# A nanobody against a bacterial VOC domain-containing protein

The target is a bacterial VOC domain-containing protein: MSLKFSPGKNIAIKVPNHEFEQTVAFYADILGLTRLSLQDVDAVDSVAFEFGDKNLWIDAVDNLSQAEVWLEIATNSIEEAANYLEQKGVSRRDKIEPLPSGLKGFWISSPTNIIHLIHEEPVSR

The starting nanobody, numbered sequentially like the target: QVQLQESGGGLVQAGGSLRLSCAASGTISSSDIMGWYRQAPGKEREFVAAIRSATFIKYADSVKGRFTISRDNAKNTVYLQMNSLKPEDTAVYYCAVIRKYWFGDSLEYYWGQGTQVTVSS

Computed backbone of the complex, before any changes:
Amino acid sequence: MSLKFSPGKNIAIKVPNHEFEQTVAFYADILGLTRLSLQDVDAVDSVAFEFGDKNLWIDAVDNLSQAEVWLEIATNSIEEAANYLEQKGVSRRDKIEPLPSGLKGFWISSPTNIIHLIHEEPVSR
Amino acid sequence: QVQLQESGGGLVQAGGSLRLSCAASGTISSSDIMGWYRQAPGKEREFVAAIRSATFIKYADSVKGRFTISRDNAKNTVYLQMNSLKPEDTAVYYCAVIRKYWFGDSLEYYWGQGTQVTVSS
Repeated sequence: MSLKFSPGKNIAIKVPNHEFEQTVAFYADILGLTRLSLQDVDAVDSVAFEFGDKNLWIDAVDNLSQAEVWLEIATNSIEEAANYLEQKGVSRRDKIEPLPSGLKGFWISSPTNIIHLIHEEPVSR
Repeated sequence: QVQLQESGGGLVQAGGSLRLSCAASGTISSSDIMGWYRQAPGKEREFVAAIRSATFIKYADSVKGRFTISRDNAKNTVYLQMNSLKPEDTAVYYCAVIRKYWFGDSLEYYWGQGTQVTVSS
């Protein structure tokens, strides 16, 4: 199986805490994008929208002075991707945000310091 | 693994105050949300308050202006100051840690055992 990279499903806009509600209102109320259902919407500091064939996430984070876009790249082999990217000198960012147990993935920085999740997609997705 | 221990519940007269505390053991990140939920007999567990940081705090409408949530990251402890208590605030109060993950609707909840708050008229 040849190592492959393809665009992932998720795009995240990380925003400063004080910009979260107005950003959600912009996409939901002004642009009228369809909000995906989230559990516990009152407590959660993240909202997702349908965005063509992508999910667009608005995530509030601490210690951010300006919004950032984080991207997702899918691969067919997480272990081969990790080795390949290491050989190419790509910077790992493993501590920038936790991943759920059992998810095959890791974080990297692009040369312009844009955060990407690299993950191996489940077969049934 | 996160374990949570609530304290500070009890019996109080209407109009009174209580302060709940919840200490977390295990690994807690500053990006994790800490919060309080409550469940009255025969009702579903409902959201009360949540905090991630001093600049990201959420309250249920029914408690705004009466309850104040705060967090001490050095002690991994969240507090709920409950003022102007009403009989309808009577419930078991649960501490929660909510860890969100980028992938879609993936949230992890860690729950305490709960502490009883009873507000007598």

All structures and outcomes here are computed predictions, untested by experiment.

## CDR2, CDR3 and the target's acidic loop

Does T55Q/K100A impair binding? Yes, it is predicted to. In CDR2, residue 55 trades its hydrogen bond to target N17 for one to N63. In CDR3, alanine cannot keep K100's salt bridge to target D45. The lost charge pair is a plausible cause, though this step does not separate the mutations.

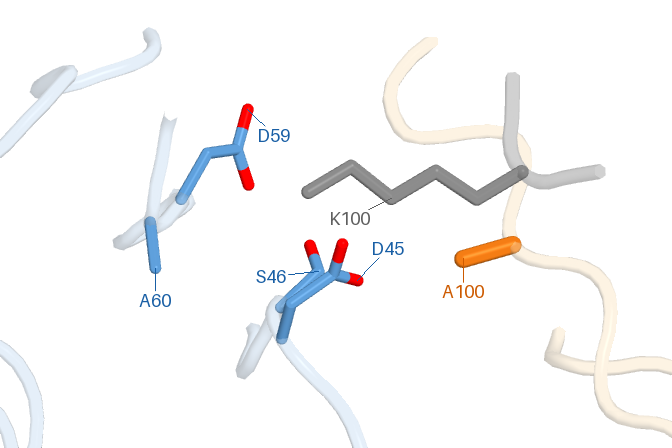
K100A near target D45, S46, D59 and A60, with the old side chain gray, the new one orange and target residues blue. Each close-up shows one of several predicted models, with close polar atoms joined by dashes; a bond that most other predictions lack is treated as absent in the text.

Is binding better after A50V/K100Y? No, it is predicted to be much worse. CDR2's A50 rests against target A43 and K100 pairs with D45, but the variant has no reliable placement on the target. Added bulk and lost charge are both possible causes.

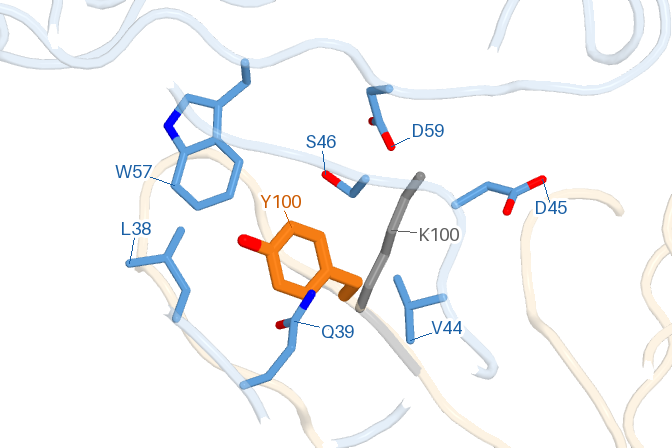
K100Y among target L38, Q39, V44, D45, S46 and W57.

Is L107V likely to gain or lose affinity? It is expected to gain, and becomes the working design. The shorter CDR3 side chain keeps target Q39 but releases V44, which now meets binder A50 and F56. Framework Y37 moves from target D40 to V41. Valine may leave room for this target loop to settle against CDR2.

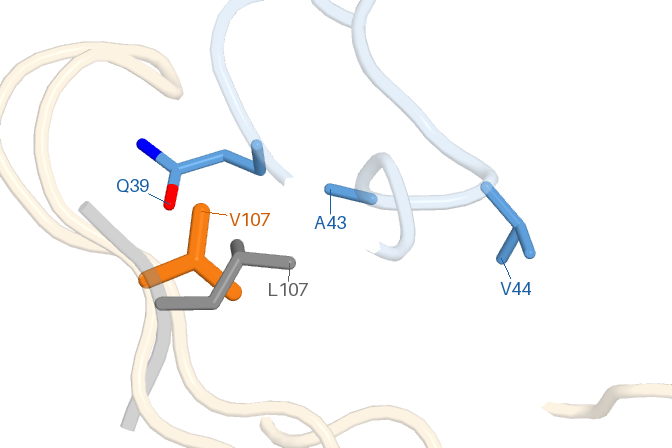
L107V beside target Q39, A43 and V44.

Does I98P/Y101R qualify as an improvement? It doesn't; predicted binding falls sharply. CDR3's I98 only grazes target V44, and proline makes no lasting contact. Y101 lies across target P98, L99 and P100, whereas arginine reaches only P100, and binder K100 loses its salt bridge. An aromatic ring probably suits that nonpolar patch better, though proline may also distort CDR3.

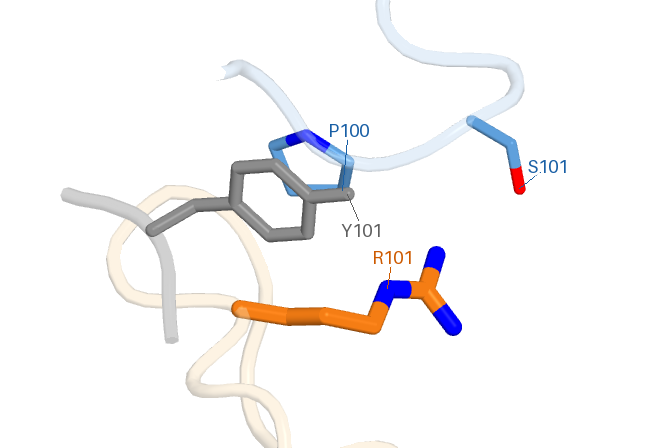
Y101R near target P100 and S101, with the old binder laid onto the new pose.

Does R52Q/Y109D weaken binding? Yes, severely, in the prediction. CDR2's R52 forms salt bridges with target D45 and D62 and hydrogen bonds to N17 and the A60 backbone; glutamine keeps only N17. CDR3's residue 109 loses its hold on target V41, and the binder shifts. Both mutations make the binder more negative, which probably suits this acidic surface poorly.

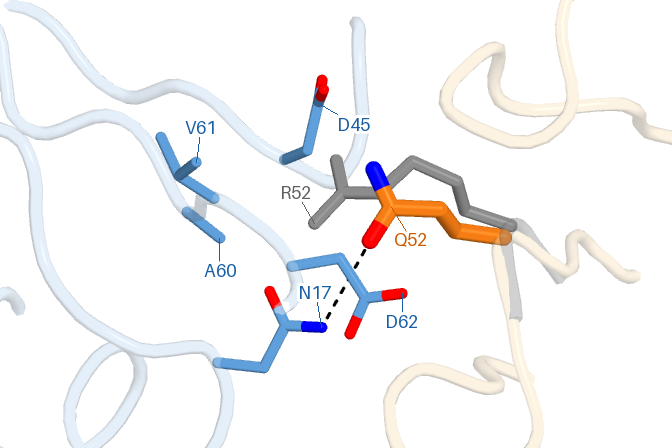
R52Q with target N17, D45, A60, V61 and D62.

## CDR3 and the target's strands

Is binding better after Y101V/G104N? No, the modelled binding is far worse. Valine touches only P100 of the target's P98–P100 patch, asparagine merely brushes target L38, and the binder changes position. Losing the ring may matter, as may losing glycine's flexibility.

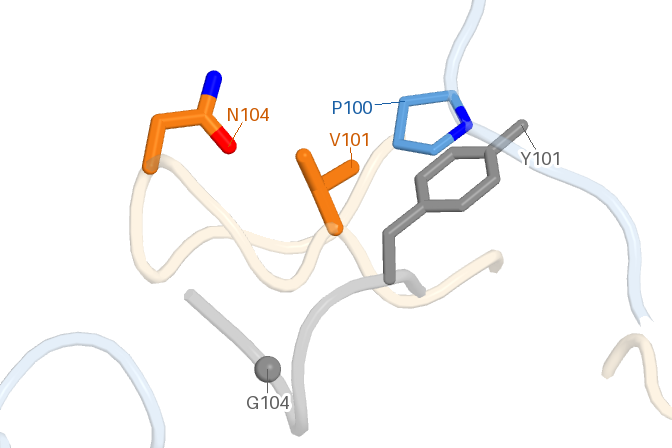
Y101V/G104N near target P100, with the old binder laid onto the new pose.

Should D105Y/S106F gain or lose affinity? It is predicted to gain, and both mutations join the working design. Residue 105 gives up a hydrogen bond to target N10 but keeps W57, adds L38 and bonds to Q39 through its backbone. F106 rests on target P100, which serine hardly reaches. The two rings probably bury more nonpolar surface, though their separate contributions are unknown.

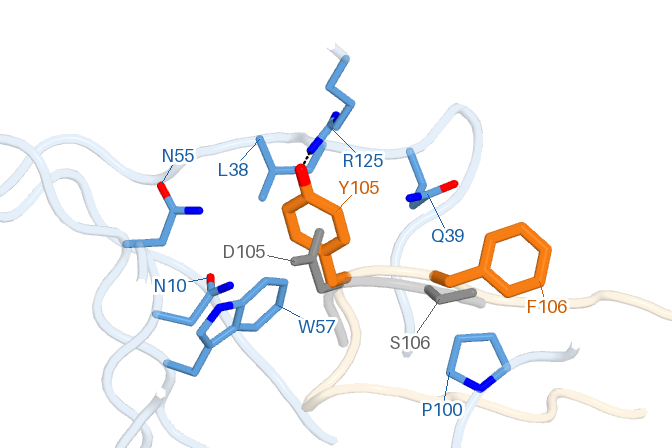
D105Y/S106F with target N10, L38, Q39, N55, W57 and P100.

Does K100P/F103M count as an improvement? No, computed binding drops steeply. In the working design, K100 pairs with target D45 and D59, while F103 nestles among target N10, A12, K14, W57, W70 and W107. Proline touches only target V44, methionine only N10 and E72, and the binder shifts. Two likely anchors disappear together.

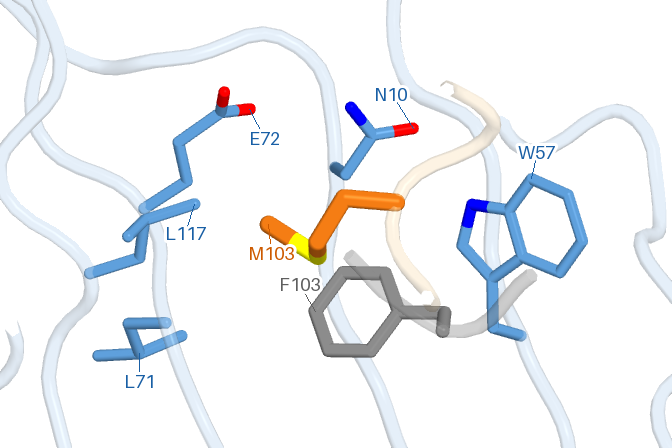
F103M near target N10, W57, L71, E72 and L117, with the old binder laid onto the new pose.

## CDR2 and CDR3 across the binding face

Does R52Q/Y101D impair binding? Yes, the predicted loss is large. No dependable arrangement of the complex emerges, so new contacts cannot be read. Plausibly, removing R52's salt bridges and offering a carboxylate to the target's nonpolar P98–P100 patch both hurt.

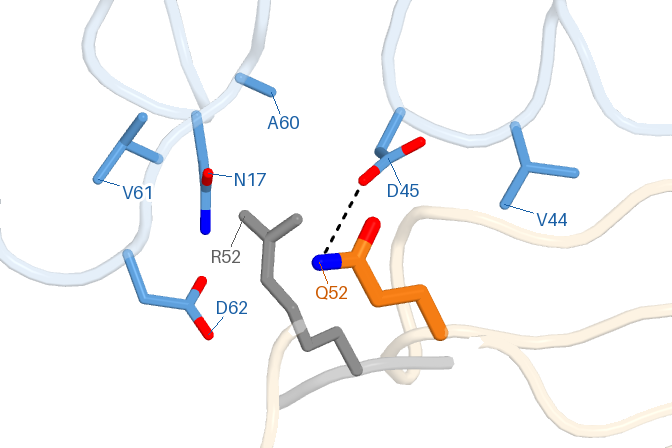
R52Q near target N17, V44, D45, A60, V61 and D62.

Is binding better after A54E? No, it is predicted to be about the same, and the working design keeps alanine. Neither side chain at this CDR2 position makes lasting contact with the target, which probably explains why the charge is tolerated.

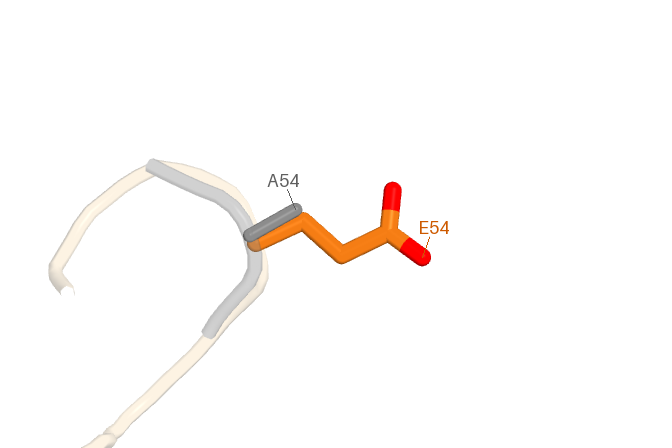
A54E, with no target residue close enough to be drawn.

Is F56I/W102A likely to gain or lose affinity? It is expected to lose a great deal. In CDR2, isoleucine retains F56's contacts with target N17, F20, V44 and D45 but misses A60. In CDR3, alanine gives up W102's packing against target E72, L103, L117 and H119, making just a backbone hydrogen bond to E97. The binder shifts. Tryptophan's lost surface may matter more, but neither mutation is tested alone.

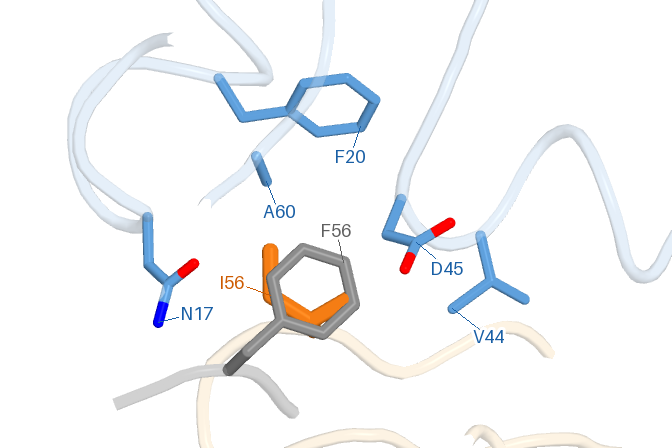
F56I with target N17, F20, V44, D45 and A60.

Does T55N/K100T earn a place by improving binding? No, predicted binding is much weaker. Asparagine loses T55's hydrogen bond to target N17. Threonine, short and neutral, only skims target A43 and D45, forfeiting both of K100's salt bridges. As with the other replacements at 100, this suggests a need for a long, positive side chain.

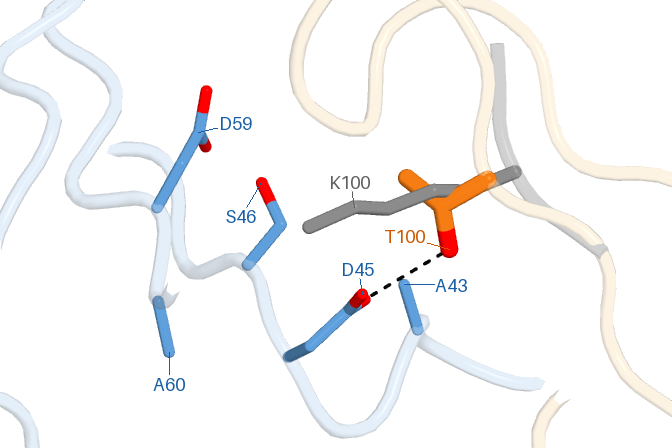
K100T near target A43, D45, S46, D59 and A60.

Does F103W/G104P harm binding? Yes, greatly, according to the model. W103 leaves phenylalanine's site for target E72, L103, L117 and H119, the patch binder W102 occupies in the working design, while W102 picks up target A12 and W107. P104 meets target L103. The larger ring or the stiffer backbone may force this rearrangement of CDR3.

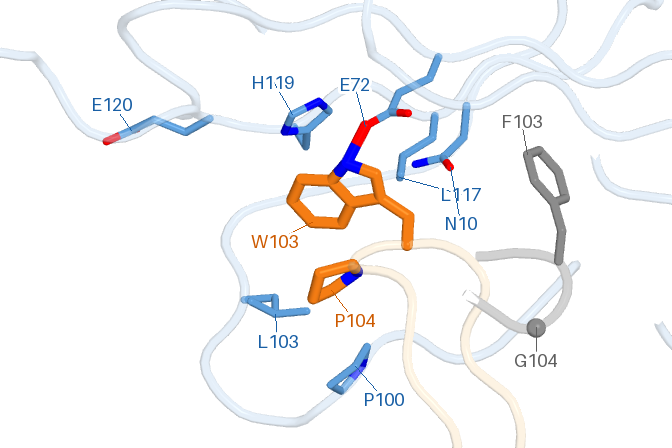
F103W/G104P near target N10, E72, L103, L117 and H119, with the old binder laid onto the new pose.

## Around target V44 and D45

Is binding better after F56P? No, it is predicted to be worse. F56 spans target N17, F20, V44, D45 and A60, while proline holds none of them steadily. Binder S53 also loses its hydrogen bond to target D62, suggesting that the ring helps seat CDR2.

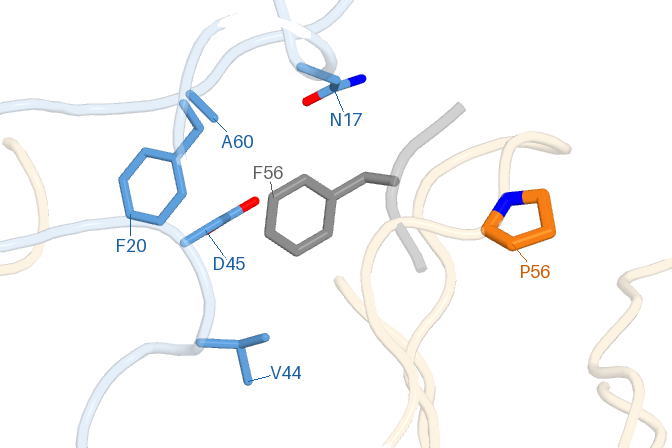
F56P beside target N17, F20, V44, D45 and A60.

Should F56L gain or lose affinity? It is expected to lose. Leucine keeps target N17, F20 and A60 but misses V44 and D45, and binder S53 and T55 lose their hydrogen bonds to the target. Hydrophobicity alone seems insufficient, since no replacement tried covers everything the flat ring does.

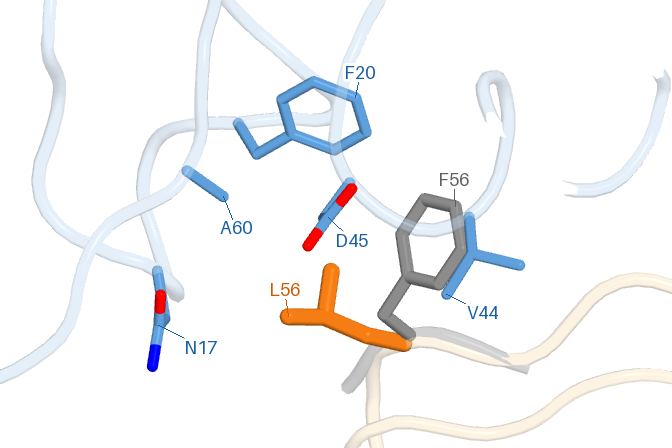
F56L near target N17, F20, V44, D45 and A60, with the old binder laid onto the new pose.

Does I33S/E108K qualify as an improvement? It does; predicted binding rises, and both mutations enter the working design. In CDR1, serine only brushes target V44 and D45, which isoleucine presses against. Binder K58 and K100 gain hydrogen bonds to the backbones of target V44 and A60, respectively. CDR3's residue 108 has no lasting contact before or after. Extra room or a more positive charge could help, but the contacts do not settle which.

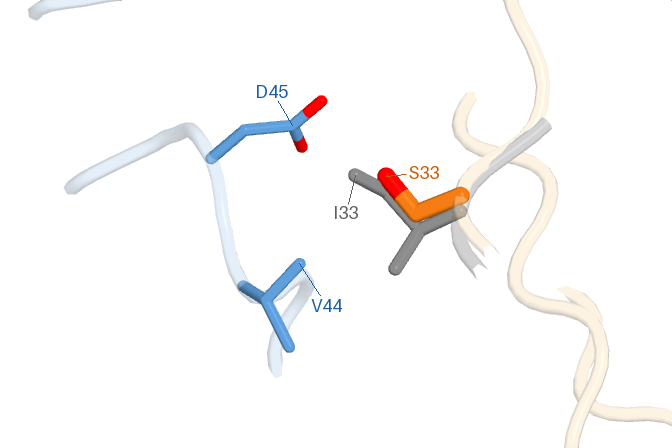
I33S beside target V44 and D45.

## What this target wants from a binder

The best design carries I33S/D105Y/S106F/L107V/E108K and is predicted to bind far better than the start, with a confidently modelled interface: QVQLQESGGGLVQAGGSLRLSCAASGTISSSDSMGWYRQAPGKEREFVAAIRSATFIKYADSVKGRFTISRDNAKNTVYLQMNSLKPEDTAVYYCAVIRKYWFGYFVKYYWGQGTQVTVSS

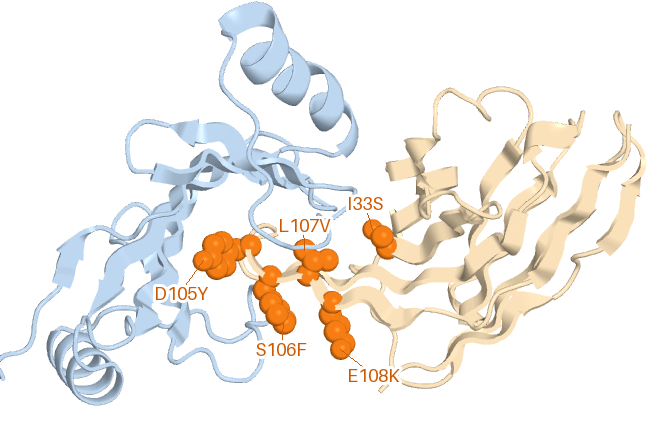
The final complex, with the target pale blue, the binder pale orange and side chains that differ from the start as orange spheres.

The predictions favor long, positive side chains facing the target's aspartates: binder R52 against D45 and D62, and binder K100 against D45 and D59. Binder S53 and T55 add hydrogen bonds to target D62 and N17.

They also favor aromatic rings. Binder F56 spans target F20, V44 and A60; Y101 and F106 cover the P98–P100 loop; W102 lies on L117 and H119; F103 sits among W57, W70 and W107; Y105 meets L38 and W57; and Y109 rests on V41. Near the target's V41–D45 loop, smaller residues fare well: valine at binder position 107 and, alongside K108, serine at 33.

The predictions argue against neutralizing R52 or K100, replacing the rings at 56 and 101–103, substituting G104, or putting proline or aspartate at the contact positions where they were tried. Most of this evidence comes from paired mutations, so it is firmest for F56 and V107, whose positions were changed alone.